Shaping a nanobody against ribosomal protein uL29

A glutamate stands on a helix amid both polar and hydrophobic neighbours, at the site where this nanobody is modelled to sit. The target is large ribosomal subunit protein uL29 from a Planctomycetota bacterium.

Target sequence: MKIDEIDSKTDSELAYDLGQMRKELFDLRFSAVAGSSSNTAQIKVIRRSIARVHTVLHERRSGIHGKAPKQ

Starting nanobody: QVQLQESGGGLVQAGGSLRLSCAASGHTSSISQMGWFRQAPGKEREFVGAIILLYDYTSYADSVKDRFTISRDNAKNTVYLEMNNLKPEDTAVYYCAATTGRGKYKFEEEDFDYWGQGTQVTVSS

Predicted structure:
Amino acid sequence: MKIDEIDSKTDSELAYDLGQMRKELFDLRFSAVAGSSSNTAQIKVIRRSIARVHTVLHERRSGIHGKAPKQ
Amino acid sequence: QVQLQESGGGLVQAGGSLRLSCAASGHTSSISQMGWFRQAPGKEREFVGAIILLYDYTSYADSVKDRFTISRDNAKNTVYLEMNNLKPEDTAVYYCAATTGRGKYKFEEEDFDYWGQGTQVTVSS
């Protein structure tokens, strides 16, 4: 997820997206145990997106970098 | 009910570039993946590339890797296929396709629920 898309979303929308990405990550890792080597690149990309969303939500709650909760 | 409309096809010289667009309308919030397929005369429809919208993961067929790029508008309703260094063998009808709901992304025709009407790309030598 690109940073400008994250910035445009409300806290509730980002929390929903975060939940969906976490579920997708679980499914990808479970499938990797079953033998698909193509999942490694997807797992890397989704982890990066999860981290970005989590960081922005934390900044909004804490008031860091000029951020605030977005309704 | 999702509707897809391709645009940007046409005639181009070998080595040239084109940008295809796919505009989605209807129940677009349910779209999880958008992709491109192509069909040359007398051939089966083949995968070109796709993007998973939630986290912007892209995958491409080996034959177009390094020449084609999928991107999307921040509004999330339009996906692009930027085609560079076009070759006569890229001549085909290009179809936009979309997947709704969450699932395994195998990047295969069977993963896609909605299809556009197609746009012709012709590459002359």
């Amino acid at each position: 997820m690109k940073i400008d898309e994250i910035d445009s979303k409300t806290d509730s929308e980002l929390a929903y997206d975060l939940g969906q990405m976490r579920k997708e990550l679980f499914d990808l890792r479970f499938s990797a145990v079953a033998g698909s080597s193509s999942n490694t690149a997807q797992i890397k990309v989704i982890r990066r997106s999860i981290a970005r969303v989590h960081t922005v939500l934390h900044e909004r709650r804490s008031g860091i970098h000029g951020k605030a909760p977005k309704q | 009910q999702v509707q897809l409309q391709e645009s940007g096809g046409g005639l181009v010289q070998a080595g040239g570039s084109l940008r295809l667009s796919c505009a989605a309308s209807g129940h677009t919030s349910s779209i999880s993946q958008m992709g491109w397929f192509r069909q040359a005369p007398g051939k089966e429809r083949e995968f070109v590339g796709a993007i998973i919208l939630l986290y912007d993961y892209t995958s491409y067929a080996d034959s177009v890797k390094d020449r084609f790029t999928i991107s999307r508008d921040n509004a999330k309703n339009t996906v692009y296929l930027e085609m560079n260094n076009l070759k006569p063998e890229d001549t085909a009808v290009y179809y936009c396709a979309a997947t709704t709901g969450r699932g395994k992304y195998k990047f295969e025709e069977e993963d896609f629920d909605y299809w556009g009407q197609g746009t012709q790309v012709t590459v002359s030598s």

Every structure and every effect on binding here is a computer prediction, not a measurement. Residues are numbered sequentially along each chain, not by an antibody scheme. Each design is compared with the parent sequence, the best one so far.

1. Problem: What does changing Y to D at position 105, in CDR3, do? Solution: It is expected to make little difference, and the parent sequence stays. The tyrosine only grazes target E24 and Q42, so there is probably little to lose. The aspartate sits near the like charge of E24, while binder Y55 gains packing on target Q42.

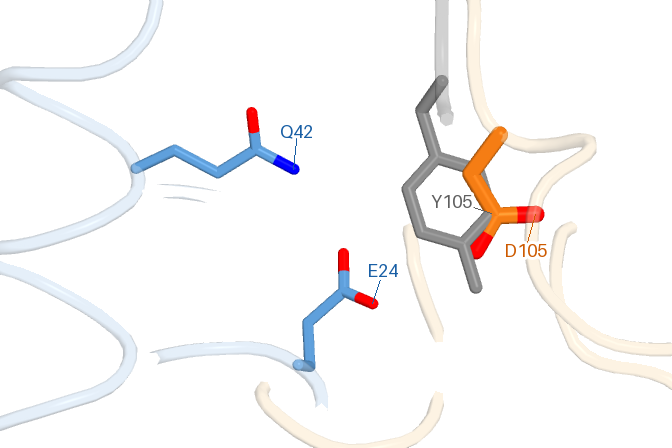
Y to D at position 105 beside target E24 and Q42, with the old side chain gray, the new one orange and target residues blue. Dashes in these pictures mark polar contacts in a single prediction; the text counts only contacts that most of the models share.

2. Problem: How does Y to N at position 57, in CDR2, fare? Solution: This change is expected to hurt badly and is dropped. The tyrosine lies against target A41, Q42 and V45, whereas the asparagine design cannot be placed reliably. A small polar group probably covers this partly hydrophobic patch poorly.

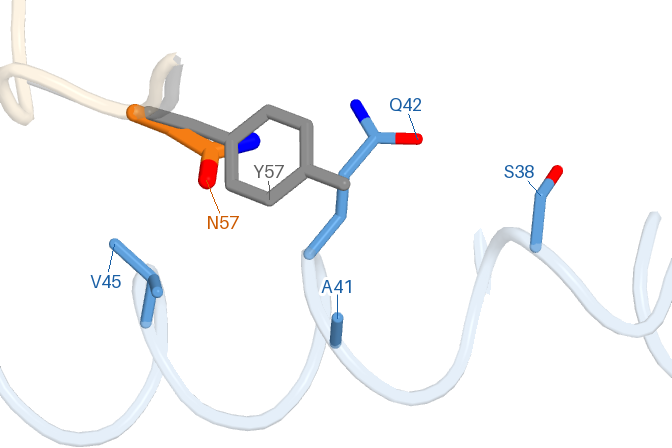
Y to N at position 57, laid onto the earlier pose, with target S38, A41, Q42 and V45.

3. Problem: What about Y to I at position 57? Solution: It too is expected to hurt badly and is not kept. No dependable pose emerges, so hydrophobicity alone seems insufficient. A short, branched side chain may lack the ring's reach across target A41, Q42 and V45.

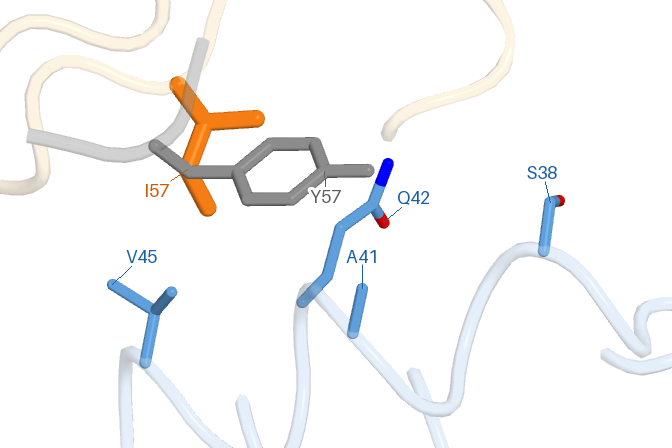
Y to I at position 57 near target S38, A41, Q42 and V45.

4. Problem: And Y to F at position 57? Solution: The expected effect is neutral, so tyrosine stays. Phenylalanine covers the same target residues, although binder K76 loses its packing on target E5. The ring appears to matter more than the hydroxyl.

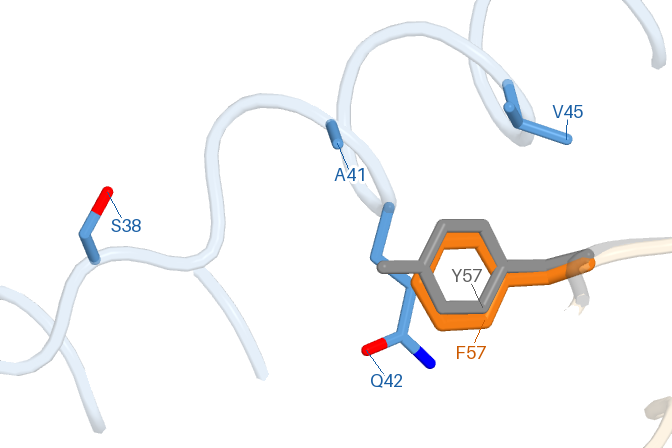
Y to F at position 57 near target S38, A41, Q42 and V45.

5. Problem: What follows from Y to H at position 55, in CDR2? Solution: The change is expected to hurt and is discarded. The tyrosine rests on target M21 and I46 and hydrogen-bonds to E24, but with histidine the pose is uncertain. A smaller, more polar ring probably suits those hydrophobic neighbours less well.

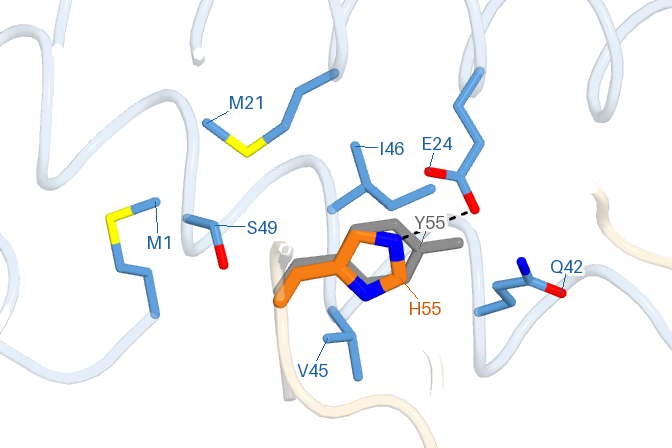
Y to H at position 55 among target M1, M21, E24, Q42, V45, I46 and S49.

6. Problem: How does R to S at position 102, in CDR3, compare? Solution: It is expected neither to help nor to hurt, and arginine remains. Packing on target K23 and a salt bridge with D27 give way to a hydrogen bond with Q20, which may offset the loss.

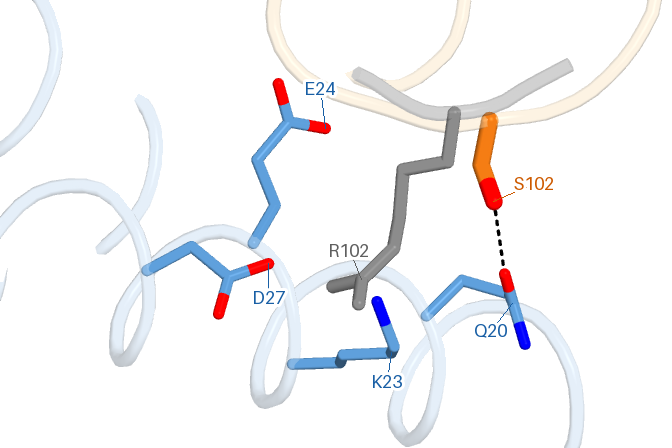
R to S at position 102 with target Q20, K23, E24 and D27.

7. Problem: What comes of I to T at position 52, in CDR2? Solution: This is expected to help, and the design becomes the parent sequence. Either residue only brushes target Q42, so local contacts do not explain the gain. Binder Y105 now packs against target D27 and L28, suggesting an indirect effect on how the loops sit.

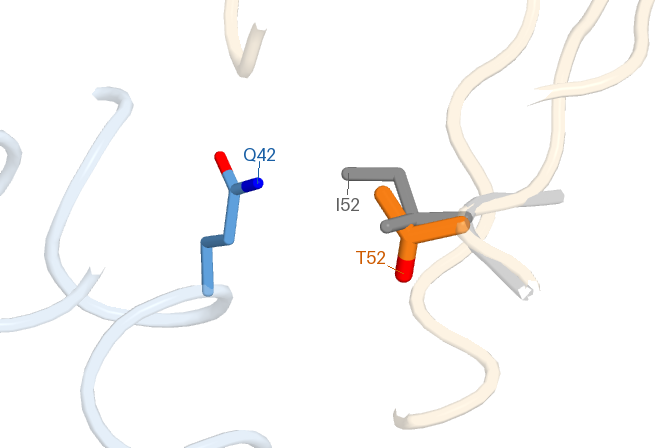
I to T at position 52 beside target Q42.

8. Problem: What happens with S to I at position 32, in CDR1? Solution: The change is expected to help and is carried forward. Serine has no lasting contact, while the larger isoleucine reaches target E24, plausibly along the carbon part of its side chain. Binder L54 also gains a backbone-to-backbone hydrogen bond with target M1, binder Y55 packs on target V45, and binder Y105 hydrogen-bonds to target D27.

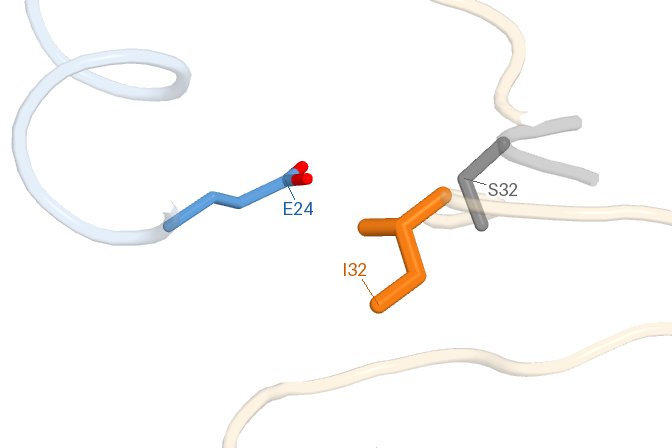
S to I at position 32 beside target E24.

9. Problem: What if T to I at position 52 is combined with R to S at position 102? Solution: Together they are expected to hurt, so neither is kept. Binder position 52 still skims target Q42, but S102 finds nothing to replace the arginine's contacts with target K23 and D27. The gains just made by binder L54, Y55 and Y105 also vanish. Designs 6 and 7 hint that the reversal at 52 contributes, though this pair cannot settle it.

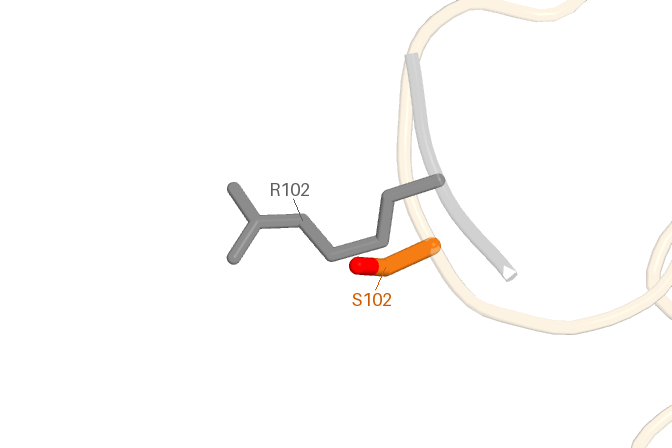
R to S at position 102, with the old binder laid onto the new pose and no target residue near enough to draw.

10. Problem: Where does Y to R at position 105 lead? Solution: It is expected to hurt, and tyrosine is retained. Unlike in design 1, the ring now packs against target E24, D27 and L28 and hydrogen-bonds to D27. Arginine holds no steady contact despite the nearby acids, suggesting that opposite charge cannot replace a well-seated ring.

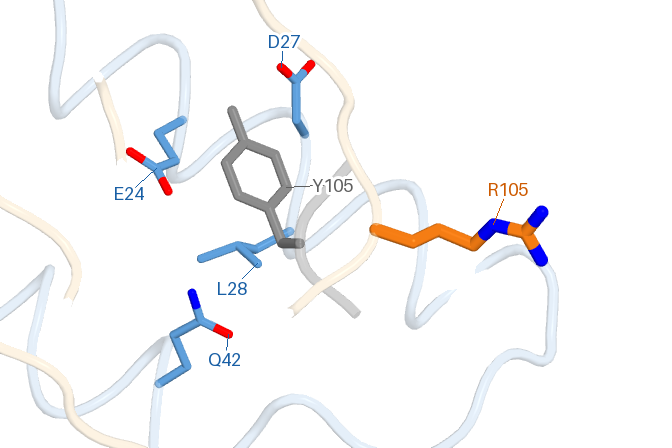
Y to R at position 105 with target E24, D27, L28 and Q42.

11. Problem: How do Y to K at position 55 and Y to L at position 57 fare together? Solution: The pair is expected to hurt severely and is set aside. Binder Y55 hydrogen-bonds to target E24 and Q42, and between them the rings cover target A41, Q42, V45 and I46. Without them there is no reliable pose. Either change could be responsible, since both positions have been sensitive alone.

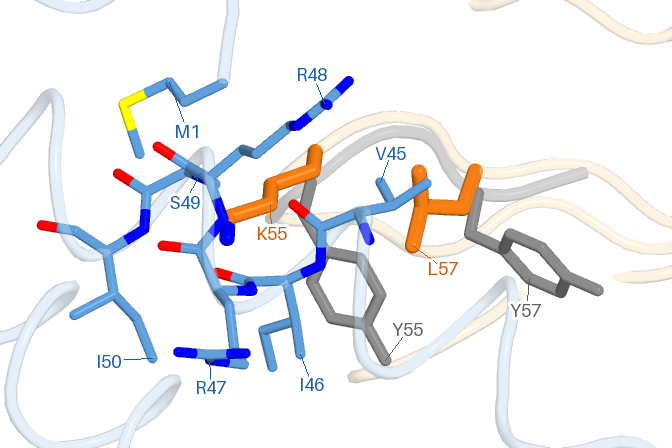
Y to K at position 55 and Y to L at position 57, laid onto the earlier pose, with target M1 and V45 through I50.

12. Problem: What about I to L at position 31, in CDR1, with Y to W at position 55? Solution: This design is expected to help, and both changes enter the parent sequence. Binder position 31 has no steady contact either way. Tryptophan loses the hydrogen bond to target E24 but keeps the one to Q42, and it spreads over M21, E24, Q42, V45 and I46. The backbones of binder L54 and G101 gain hydrogen bonds to target S49 and Q20 respectively, and binder N74 packs on target E5, while binder Y105 lets go of target D27. The broader ring is a plausible cause, but neither change is tested alone.

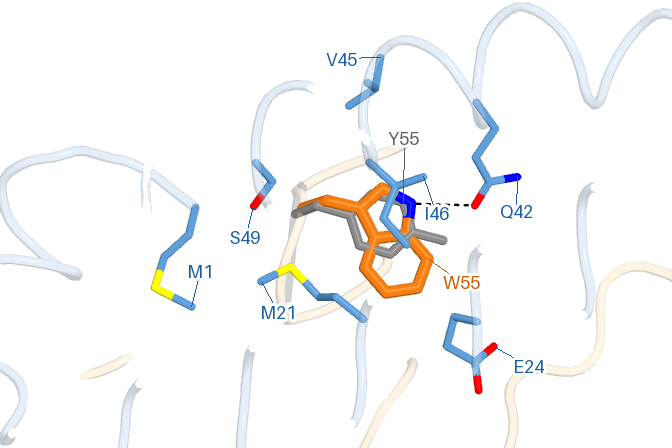
Y to W at position 55 among target M1, M21, E24, Q42, V45, I46 and S49.

13. Problem: What results from W to R at position 55 with Y to E at position 105? Solution: These changes are expected to hurt greatly and are rejected. They remove the tryptophan's broad packing, along with the tyrosine's hydrogen bond to target E24 and packing on L28 and Q42. No trustworthy pose remains. Charged groups probably fit these surfaces poorly, though the blame cannot be divided.

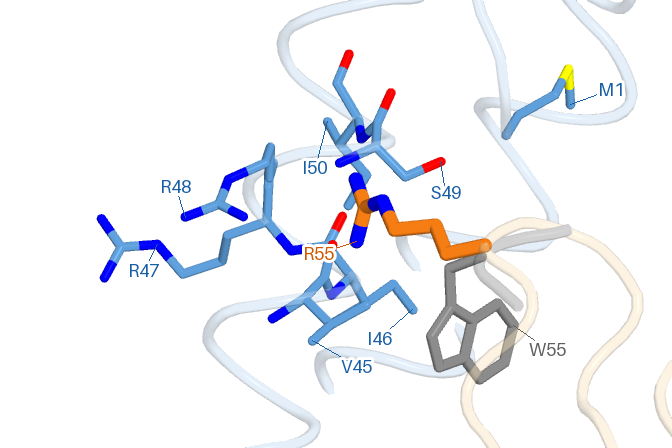
W to R at position 55, laid onto the earlier pose, with target M1 and V45 through I50.

14. Problem: What does T to R at position 99, in CDR3, do? Solution: It is expected to help and joins the parent sequence. Threonine has no stable contact, whereas the long, positive arginine forms a salt bridge with target E24, and binder I32 gains packing on target Q20. These apparently outweigh the loss of binder W55's packing on target Q42 and binder G101's hydrogen bond to target Q20.

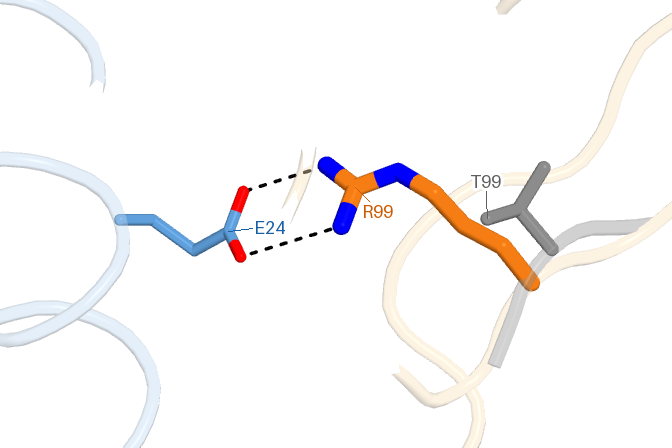
T to R at position 99 beside target E24.

15. Problem: How does R to I at position 102 fare alongside Y to R at position 105? Solution: The combination is expected to hurt heavily and is dropped. Binder position 102 trades its salt bridge with target D27 for backbone hydrogen bonds to Q20 and K23, and R105 loses the tyrosine's hold on target E24 and L28. The pose shifts, adding contacts with target M1, E13 and Y16 but separating binder I32 and R99 from target E24, and binder Y57 from target A41. Design 10 implicates R105, but the isoleucine's share is unknown.

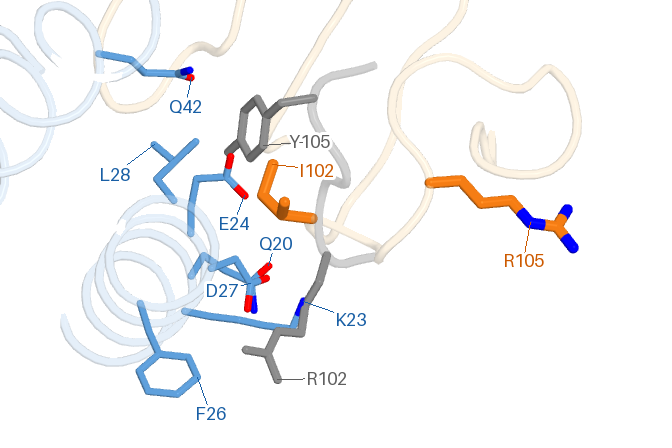
R to I at position 102 and Y to R at position 105 with target Q20, K23, E24, F26, D27, L28 and Q42.

16. Problem: What is the effect of G to L at position 103, in CDR3? Solution: It is expected to hurt, so glycine stays. Leucine keeps the backbone hydrogen bond to target E24 and adds packing there, and binder R102 gains contacts with target K23 and E24. However, binder R99 and Y105 lose their polar bonds to E24, and binder I32 leaves target Q20. The added bulk probably displaces better partners.

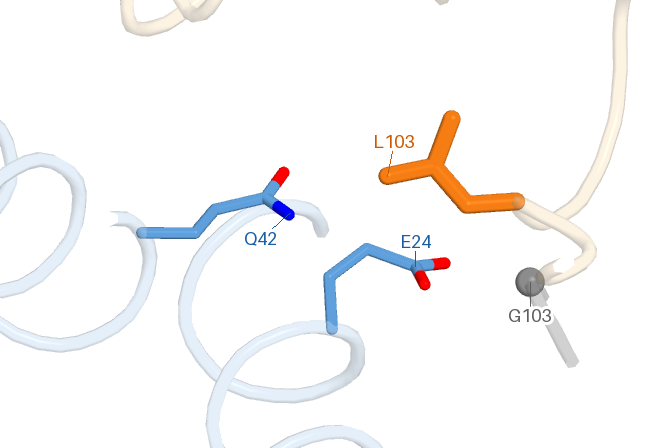
G to L at position 103 with target E24 and Q42.

17. Problem: What happens with L to F at position 54, in CDR2? Solution: The change is expected to hurt sharply and is not adopted. Leucine packs on target D17 and M21 while its backbone hydrogen-bonds to M1 and S49. Phenylalanine extends the packing to target Y16 and Q20, and the backbone of binder S29 bonds to Y16, but the bonds to M1 and S49 disappear. The larger ring may push the loop out of place.

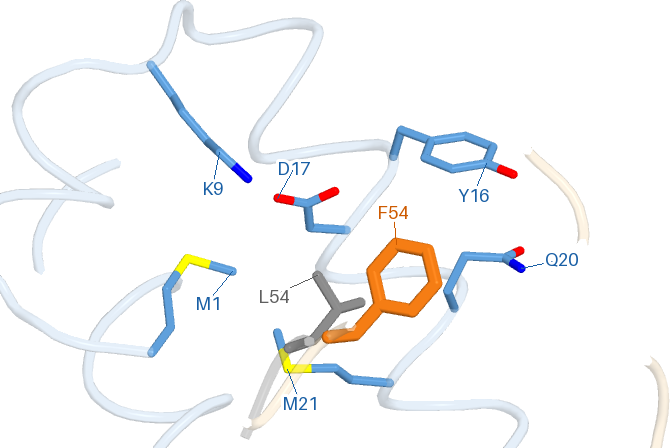
L to F at position 54 with target M1, K9, Y16, D17, Q20 and M21.

The best overall is design 14, predicted to be far better than the start, with a confidently modelled interface. It carries I to L at position 31, S to I at position 32, I to T at position 52, Y to W at position 55 and T to R at position 99.

Final nanobody: QVQLQESGGGLVQAGGSLRLSCAASGHTSSLIQMGWFRQAPGKEREFVGAITLLWDYTSYADSVKDRFTISRDNAKNTVYLEMNNLKPEDTAVYYCAARTGRGKYKFEEEDFDYWGQGTQVTVSS

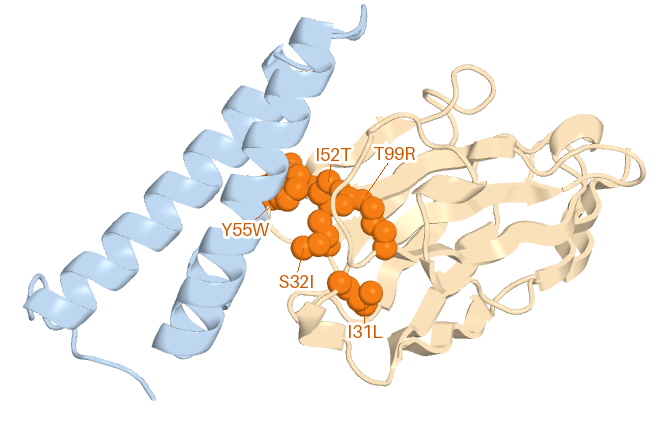
The whole final complex, with the target pale blue, the binder pale orange and side chains that differ from the start as orange spheres.

What does this target want from a binder? In CDR2, the predictions favor a large aromatic ring at 55 over target M21, V45 and I46, and tyrosine or phenylalanine at 57 over target A41, Q42 and V45. They prefer leucine at 54, with its backbone bonded to target M1 and S49, and threonine at 52.

Around target E24, they favor isoleucine at binder position 32, arginine at 99, glycine at 103 and tyrosine at 105. Binder R102 pairs with target D27, though serine is tolerated in the starting design. Framework R72 pairs with target E5 but is never varied.

The predictions argue against small, polar or charged replacements for the CDR2 rings, against arginine at 105, and against extra bulk at 54 or 103, where new packing comes at the cost of existing polar bonds.